The target is a BLUF domain-containing protein from Rhodobacterales.

Target sequence: MFKTFRLIYKSIPFGYDQNILNGILSDAINYNKKNNITGALVCRDDIYLQLLEGPEQAVNYTYQKILDDDRHLEVELLVKEHCNKRIFPKWNMKDDPAKTWFWNKEEVRSGVFKTLNKSKIIAVFEKIAKETSN

Starting nanobody, numbered sequentially along the chain: EVQLVESGGGLVQPGRSLTLSCAASGFTFSSYIVGWYRQAPGKQRELVAAIVGGRTRYADSVKGRFTISRDNAKNSIYLQMNSLRPEDTALYYCARRGRAVPDEQYLYWGQGTQVTVSS

The two are predicted to dock like this:
């Protein structure tokens, strides 16, 4: 019935510099490709926001590993759903997202994600995917 | 079995210092991310500082004023709070992150220690 499982979470970076980001990229890009996981990790020094899409077992296993990763804190699940089409054709890492469709540091610190509906969170990733489709 | 006991809170004047302590039992600090959170009246609980290995993270509002440290021999963490301001008034919690296994909590908390900064 549904072909794809989608999971979105946020977390707080624990250490934030180019070496940490390169390590995350190195760990994730081949692993996700091998496991048919696509999506995007949005990076800023106060928040990671990631969408994962793929086979349900692979996505859930990957999320368990993410929960134990010591490169971030306060992992919070935002969206968990089955879907028929992927938003992303491959896995991406994005830093410095566009300001007009992403929450600023004050909004994140004040707990904006406690009041957001899931469609607004998904729309951020749909916009990212359109901007990277070239 | 996991226990976290905070101490060192109190009433202090602005500009003064306090040191908070947290003693742990039921686990060894060196293997876990541990830290301090605070909750002011009417506000959400927020991360103040965390430590694992040699890495630390501080909330922007406390950088340069607060220092987290760990004493593995005493299974304890500390929060040195300098140049205290009225907005630092909150209930301060020691916390440990759990493991991603069935039936384990994501965060373990102490009962908190009150810090009040007032003239």
């Amino acid at each position: 019935m549904f072909k794809t499982f989608r999971l979105i979470y946020k977390s707080i970076p624990f250490g934030y510099d180019q070496n940490i980001l390169n390590g995350i990229l190195s760990d994730a890009i081949n692993y996700n490709k091998k496991n048919n996981i696509t999506g995007a990790l949005v990076c800023r020094d106060d928040i990671y926001l990631q969408l994962l899409e793929g086979p349900e077992q692979a996505v859930n296993y990957t999320y368990q590993k993410i929960l134990d990763d010591d490169r971030h804190l306060e992992v919070e699940l935002l969206v968990k759903e089955h879907c028929n089409k992927r938003i992303f054709p491959k896995w991406n890492m994005k830093d410095d997202p566009a300001k007009t469709w992403f929450w600023n540091k004050e909004e994140v610190r004040s707990g904006v994600f406690k009041t957001l509906n899931k469609s607004k969170i998904i729309a951020v990733f749909e916009k990212i995917a359109k901007e990277t489709s070239n | 079995e996991v226990q976290l006991v905070e101490s060192g809170g109190g009433l202090v004047q602005p500009g003064r210092s306090l040191t908070l302590s947290c003693a742990a039992s039921g686990f060894t600090f060196s293997s876990y991310i541990v830290g301090w959170y605070r909750q002011a009246p009417g506000k959400q609980r927020e991360l103040v500082a965390a430590i694992v290995g040699g890495r630390t993270r501080y909330a922007d509002s406390v950088k340069g004023r607060f220092t987290i440290s760990r004493d593995n021999a005493k299974n304890s963490i500390y929060l040195q709070m300098n140049s205290l301001r009225p907005e630092d008034t909150a209930l301060y919690y020691c916390a440990r992150r759990g493991r991603a296994v069935p039936d384990e909590q994501y965060l373990y908390w102490g009962q908190g220690t009150q810090v009040t900064v007032s003239s």

All structures and binding effects here are computed predictions, not measurements.

Should R57Y+V101T be a priority when choosing which binders to make?

Prediction: No, modelled binding falls, and the starting design remains the incumbent. In the binder's CDR2, Arg57 rests against target Ile12 and Phe14 and hydrogen-bonds to the target backbone at Pro13 and Asp45. Val101, in CDR3, has no lasting contact. The candidate cannot be placed reliably on the target, and neither substitution can be blamed alone.

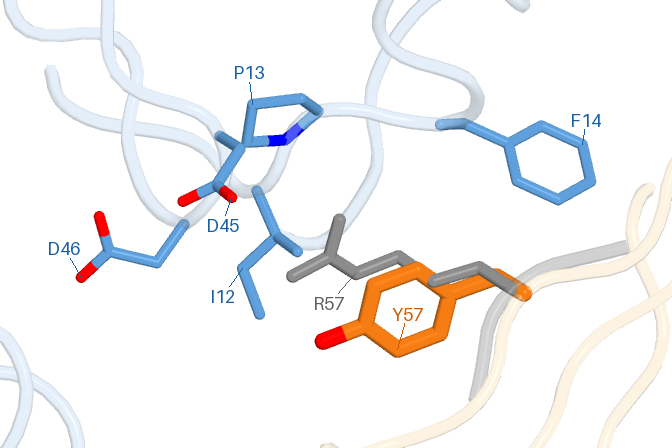
R57Y is overlaid on the incumbent's pose near target Ile12, Pro13, Phe14 and Asp45, with the old side chain gray, the new one orange and target residues blue. The close-ups each come from a single predicted structure, whose polar contacts are dashed; some don't hold up in repeat predictions, and the text doesn't count them.

Is there reason to worry about what T56I+L107Y does to binding?

Prediction: No, the pair is expected to enhance binding, and both substitutions are carried forward. CDR2 position 56 only grazes target Phe14, as threonine or isoleucine. In CDR3, Leu107 has no stable partner, whereas Tyr107 hydrogen-bonds to the backbone of target Glu74, a bond that binder Tyr106 gives up. Framework Glu46 also gains a salt bridge to target Arg109. The new tyrosine looks the likelier contributor, though it is not tested separately.

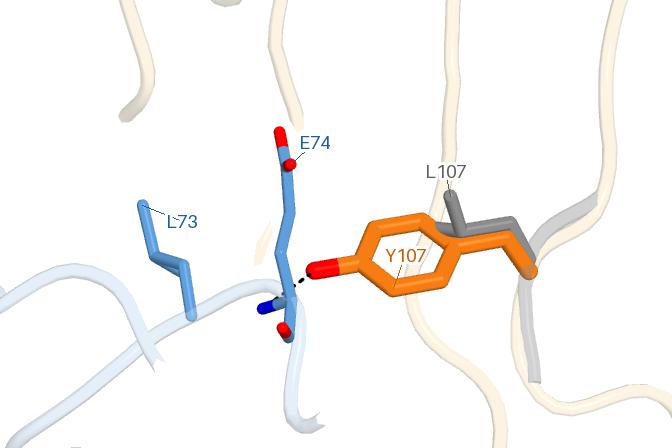
L107Y is shown beside target Leu73 and Glu74.

Is R57M predicted to improve on the incumbent?

Prediction: No, it is a large step backward, and no dependable bound arrangement emerges. Methionine cannot reproduce the hydrogen bonds from binder Arg57 to the backbone of target Pro13 and Asp45. It also lacks a broad, flat group to lay against target Ile12 and Phe14. A flexible hydrophobic chain is apparently not enough here.

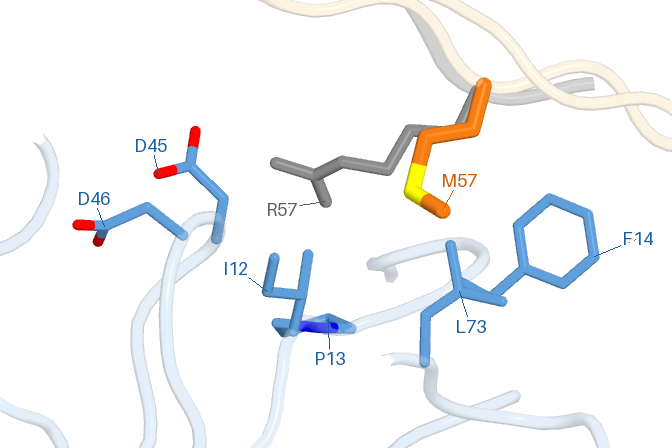
R57M is overlaid on the incumbent's pose near target Ile12, Pro13, Phe14 and Asp45.

Does V52M+R55E strengthen binding to the target?

Prediction: No, computed binding gets much weaker. In the incumbent's CDR2, Val52 touches target Phe14, while Arg55 lies against target Phe14 and Gly15 and holds target Asp70 through a salt bridge and a backbone hydrogen bond. Glutamate would put a negative charge near that aspartate. Repulsion is plausible, but two residues change and the candidate's placement is uncertain.

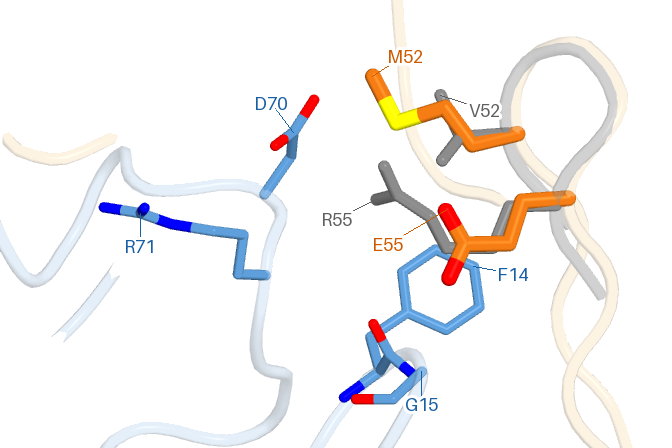
V52M+R55E is overlaid on the incumbent's pose near target Phe14, Gly15 and Asp70.

Does R55F deserve priority among the binders to make?

Prediction: No, predicted binding drops sharply, leaving no trustworthy pose. Phenylalanine could in principle pack against target Phe14, but it has neither a charge nor a hydrogen-bond donor for target Asp70. This lone substitution suggests that the polar end of binder Arg55 matters and that bulk cannot replace it.

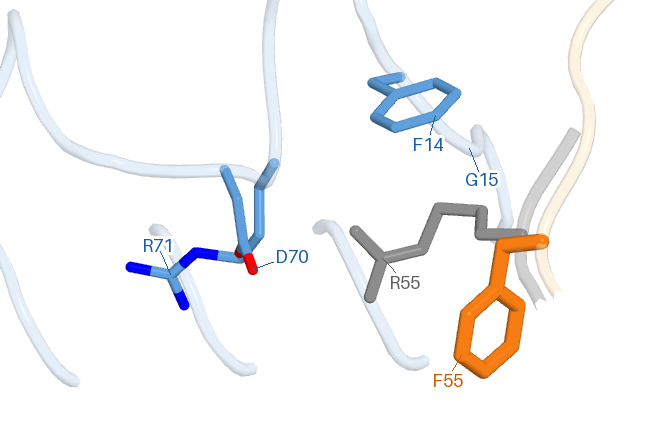
R55F is overlaid on the incumbent's pose near target Phe14, Gly15 and Asp70.

Should Y106K+Y107H raise any concern about binding?

Prediction: Yes, binding is predicted to worsen greatly. In CDR3, Tyr106 leans on target Leu67 and hydrogen-bonds to the backbone of target Val75, while Tyr107 bonds to the backbone of target Glu74. Lysine and histidine probably cannot match that combination of ring surface and hydroxyl reach. The candidate has no well-defined pose, and the cost of each substitution is unknown.

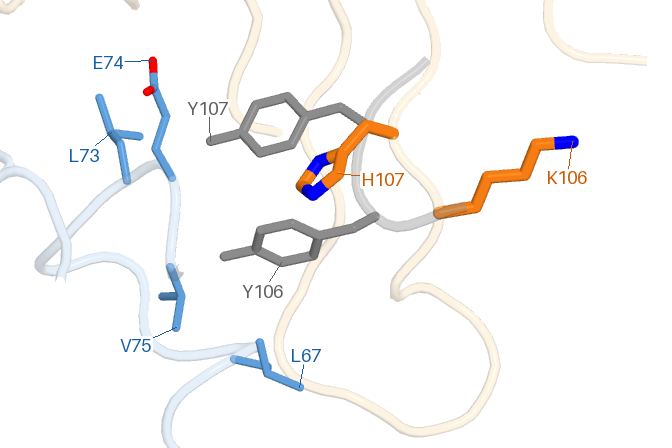
Y106K+Y107H is overlaid on the incumbent's pose near target Leu67, Glu74 and Val75.

Would V52K+D103G be an improvement on the incumbent?

Prediction: Yes, it is a large computed improvement, and this candidate becomes the incumbent. In CDR2, Lys52 keeps valine's contact with target Phe14 and also reaches target Asp70, forming a salt bridge. A hydrocarbon stem with a positive tip seems well suited to an aromatic ring beside an acid.

Binder Arg55 loses its own bridge to that aspartate but bonds to the backbone of target Phe14. Binder Arg97 gains a bridge to target Asp70, and binder Tyr106 a bond to the backbone of target Leu67. CDR3 position 103 has no regular contact before or after, although glycine could contribute by altering the loop.

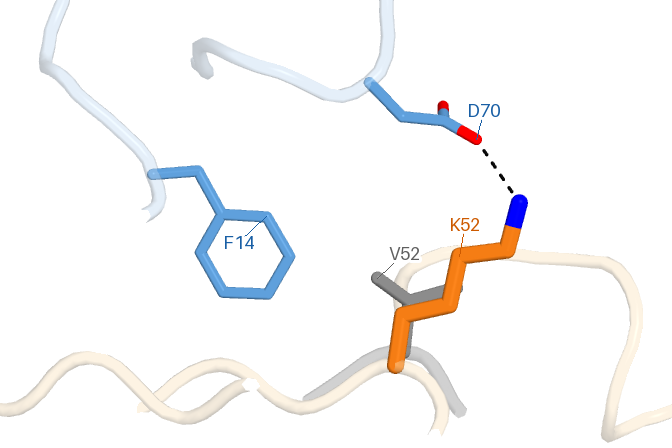
V52K is shown with target Phe14 and Asp70.

Does I33R+R55I make the nanobody bind more strongly?

Prediction: No, modelled binding is far weaker. In CDR1, Ile33 nestles against target Phe14, Asp70 and Leu73. Arginine keeps the hydrophobic contacts and bonds to the backbone of target His72, but leaves the aspartate. Binder Ile55 still touches target Phe14, without arginine's bonds to the target backbone. Binder Arg97 also shifts, gaining a backbone bond at target Leu67 but losing its links to target Asp68, Asp69 and Asp70. A disrupted network around this acidic loop may explain the decline.

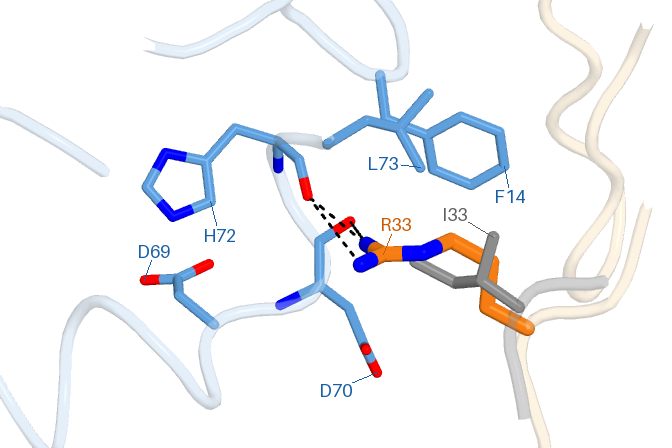
I33R is shown among target Phe14, Asp70, His72 and Leu73.

Should I33G+A50M move up the list of binders to make?

Prediction: No, expected binding falls. Glycine removes the packing of binder Ile33 against target Phe14, Asp70 and Leu73. In CDR2, Met50 presses on target Phe14 and Leu73, which alanine only brushes, and a salt bridge to target Asp70 passes from binder Arg97 to Arg55. The added bulk at position 50 apparently fails to make up for the missing isoleucine.

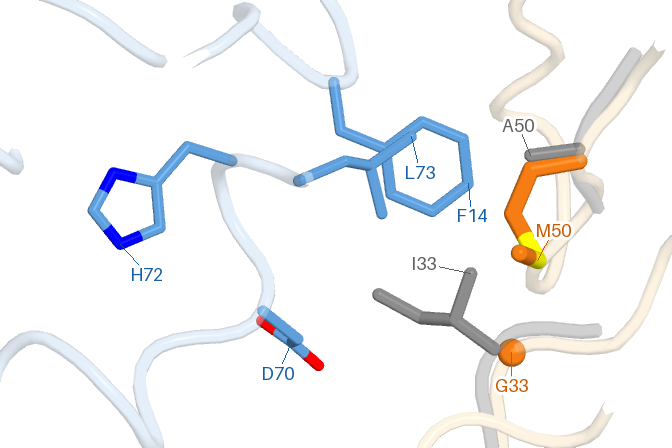
I33G+A50M is shown with target Phe14, Asp70, His72 and Leu73.

Is R97W+A100K anything to worry about?

Prediction: No, it seems to leave predicted binding alone, and the incumbent stays. In CDR3, Arg97 bonds to the backbone of target Asp68, Asp69 and His72 and pairs with target Asp70. Tryptophan instead lies against target His72, Leu73 and Val75. Binder Ala100 touches target Leu67 and bonds through its own backbone to target Asp68, which lysine merely skims. Binder Tyr106 moves its hydrogen bond to that aspartate. New packing may roughly offset the lost polar contacts.

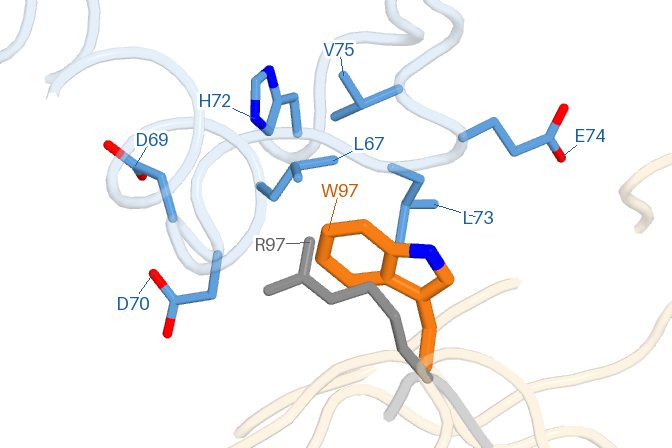
R97W is shown with target Asp69, Asp70, His72, Leu73 and Val75.

Is R97H+Y106H expected to outperform the incumbent?

Prediction: No, the two are roughly equal, so neither substitution is kept. Binder His97 trades arginine's polar network for contact with target Leu73. Binder His106 stays against target Leu67 and hydrogen-bonds to target Asp68, while binder Ala100 loses its hold on both. Binder Leu47 and Ala50 gain packing on target Leu73 and Phe14, respectively. CDR3 appears to have several comparable ways to meet this surface.

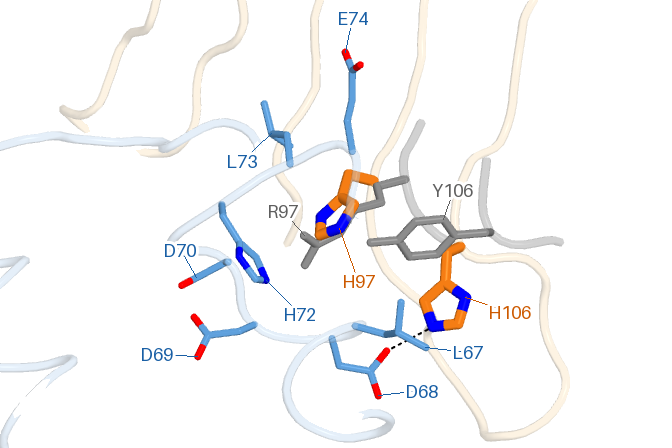
R97H+Y106H is shown with target Leu67, Asp68, Asp70 and Leu73.

Does I51Y tighten binding to the target?

Prediction: No, computed binding stays about the same, and the incumbent is retained. Either side chain at this CDR2 position makes only glancing contact with target Phe14. Binder Ala50 gains contact with target Leu73 as binder Arg55 slips off target Gly15. The position is probably too peripheral for a larger ring to help.

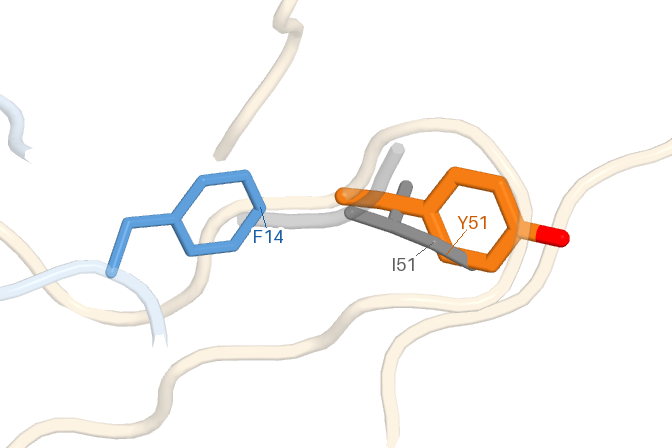
I51Y is shown near target Phe14.

Is R57Y worth prioritizing when choosing what to make?

Prediction: Yes, modelled binding rises, and the substitution joins the incumbent. Binder Tyr57 gives up arginine's bonds to the backbone of target Pro13 and Asp45, but keeps the packing on target Ile12 and Phe14 and extends it to Leu73. Framework Leu47 also settles against target Leu73 and Glu74, while binder Arg55 and Arg97 lose contact with target Gly15 and Asp68, respectively.

A flat ring plausibly covers this hydrophobic patch better than arginine or methionine. The earlier R57Y+V101T candidate has both a second substitution and a different background, and the contacts do not reveal which accounts for its opposite result.

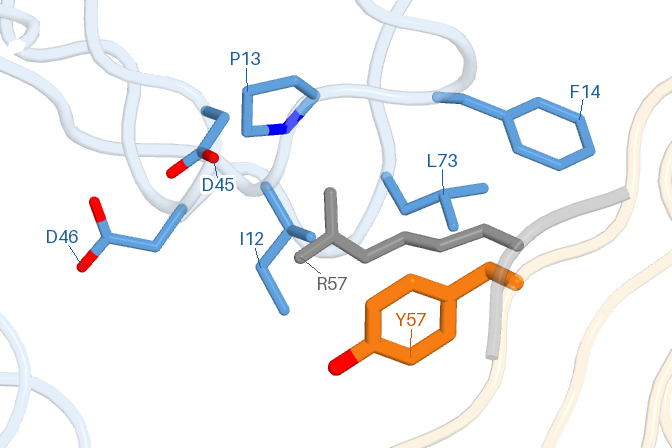
R57Y is shown with target Ile12, Pro13, Phe14, Asp45 and Leu73.

Should the effect of Y107F on binding be a worry?

Prediction: No, binding is expected to hold steady, and the incumbent keeps its tyrosine. Removing the hydroxyl from binder Tyr107 removes a hydrogen bond to target Glu74, which phenylalanine scarcely reaches. That bond seems to add little in this background, perhaps because water can satisfy the same groups.

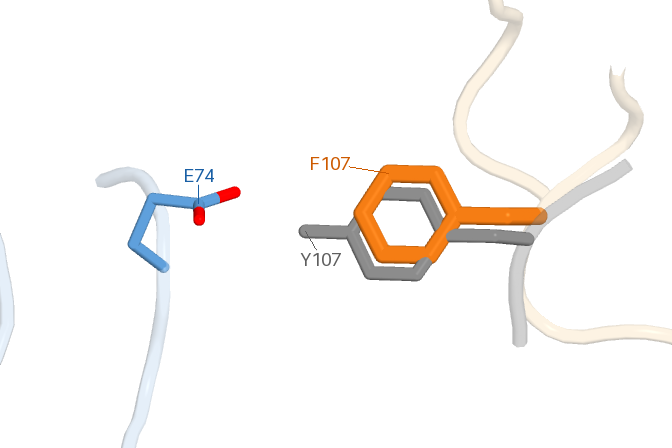
Y107F is shown beside target Glu74.

Does K52M+R99H count as an improvement on the incumbent?

Prediction: No, it comes out about level and is not carried forward. Binder Met52 preserves lysine's packing on target Phe14 and Asp70 without the salt bridge. In CDR3, His99 packs against and hydrogen-bonds to target Asp68, which arginine hardly contacts. The gain may balance the loss, or reach may matter more than charge at position 52.

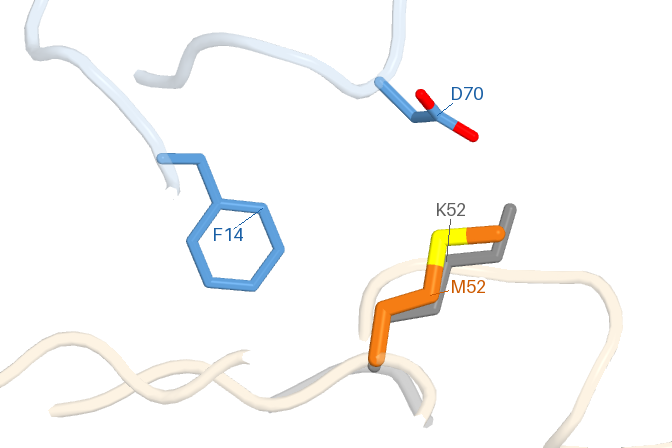
K52M is shown with target Phe14 and Asp70.

The best design overall carries V52K+T56I+R57Y+D103G+L107Y. It is predicted to bind far better than the start, with a confidently modelled interface.

Final sequence: EVQLVESGGGLVQPGRSLTLSCAASGFTFSSYIVGWYRQAPGKQRELVAAIKGGRIYYADSVKGRFTISRDNAKNSIYLQMNSLRPEDTALYYCARRGRAVPGEQYYYWGQGTQVTVSS

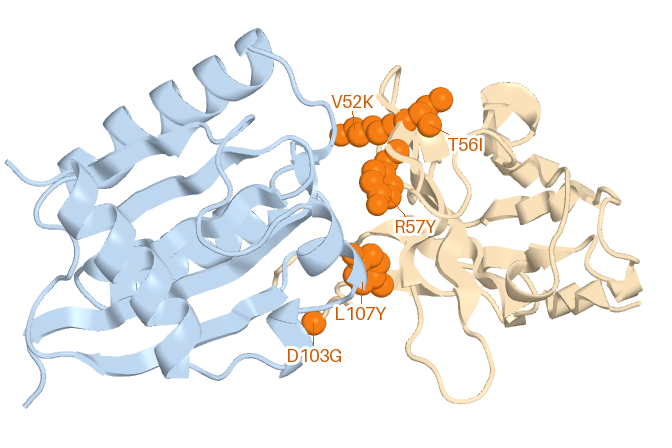
The final complex is shown with the target pale blue, the binder pale orange and the side chains that differ from the start as orange spheres.

The predictions favor a binder that covers the target's hydrophobic Ile12, Phe14 and Leu73 while offering polar partners to the acidic loop around Asp70. On the binder, that means a hydrophobic side chain such as isoleucine at 33, tyrosine at 57, a long side chain such as lysine at 52, and arginine at 55 to hydrogen-bond to the target backbone. In CDR3, they favor a ring at 106 against target Leu67, and either tyrosine or phenylalanine at 107. Binder position 97 appears more adaptable, since polar contacts and ring packing fare similarly in the pairs tried.

The substitutions to avoid, on these predictions, are methionine at 57 and phenylalanine at 55, along with the pairs that make 55 acidic or aliphatic, strip the side chain from 33, or replace the tyrosines at 106 and 107 with lysine and histidine.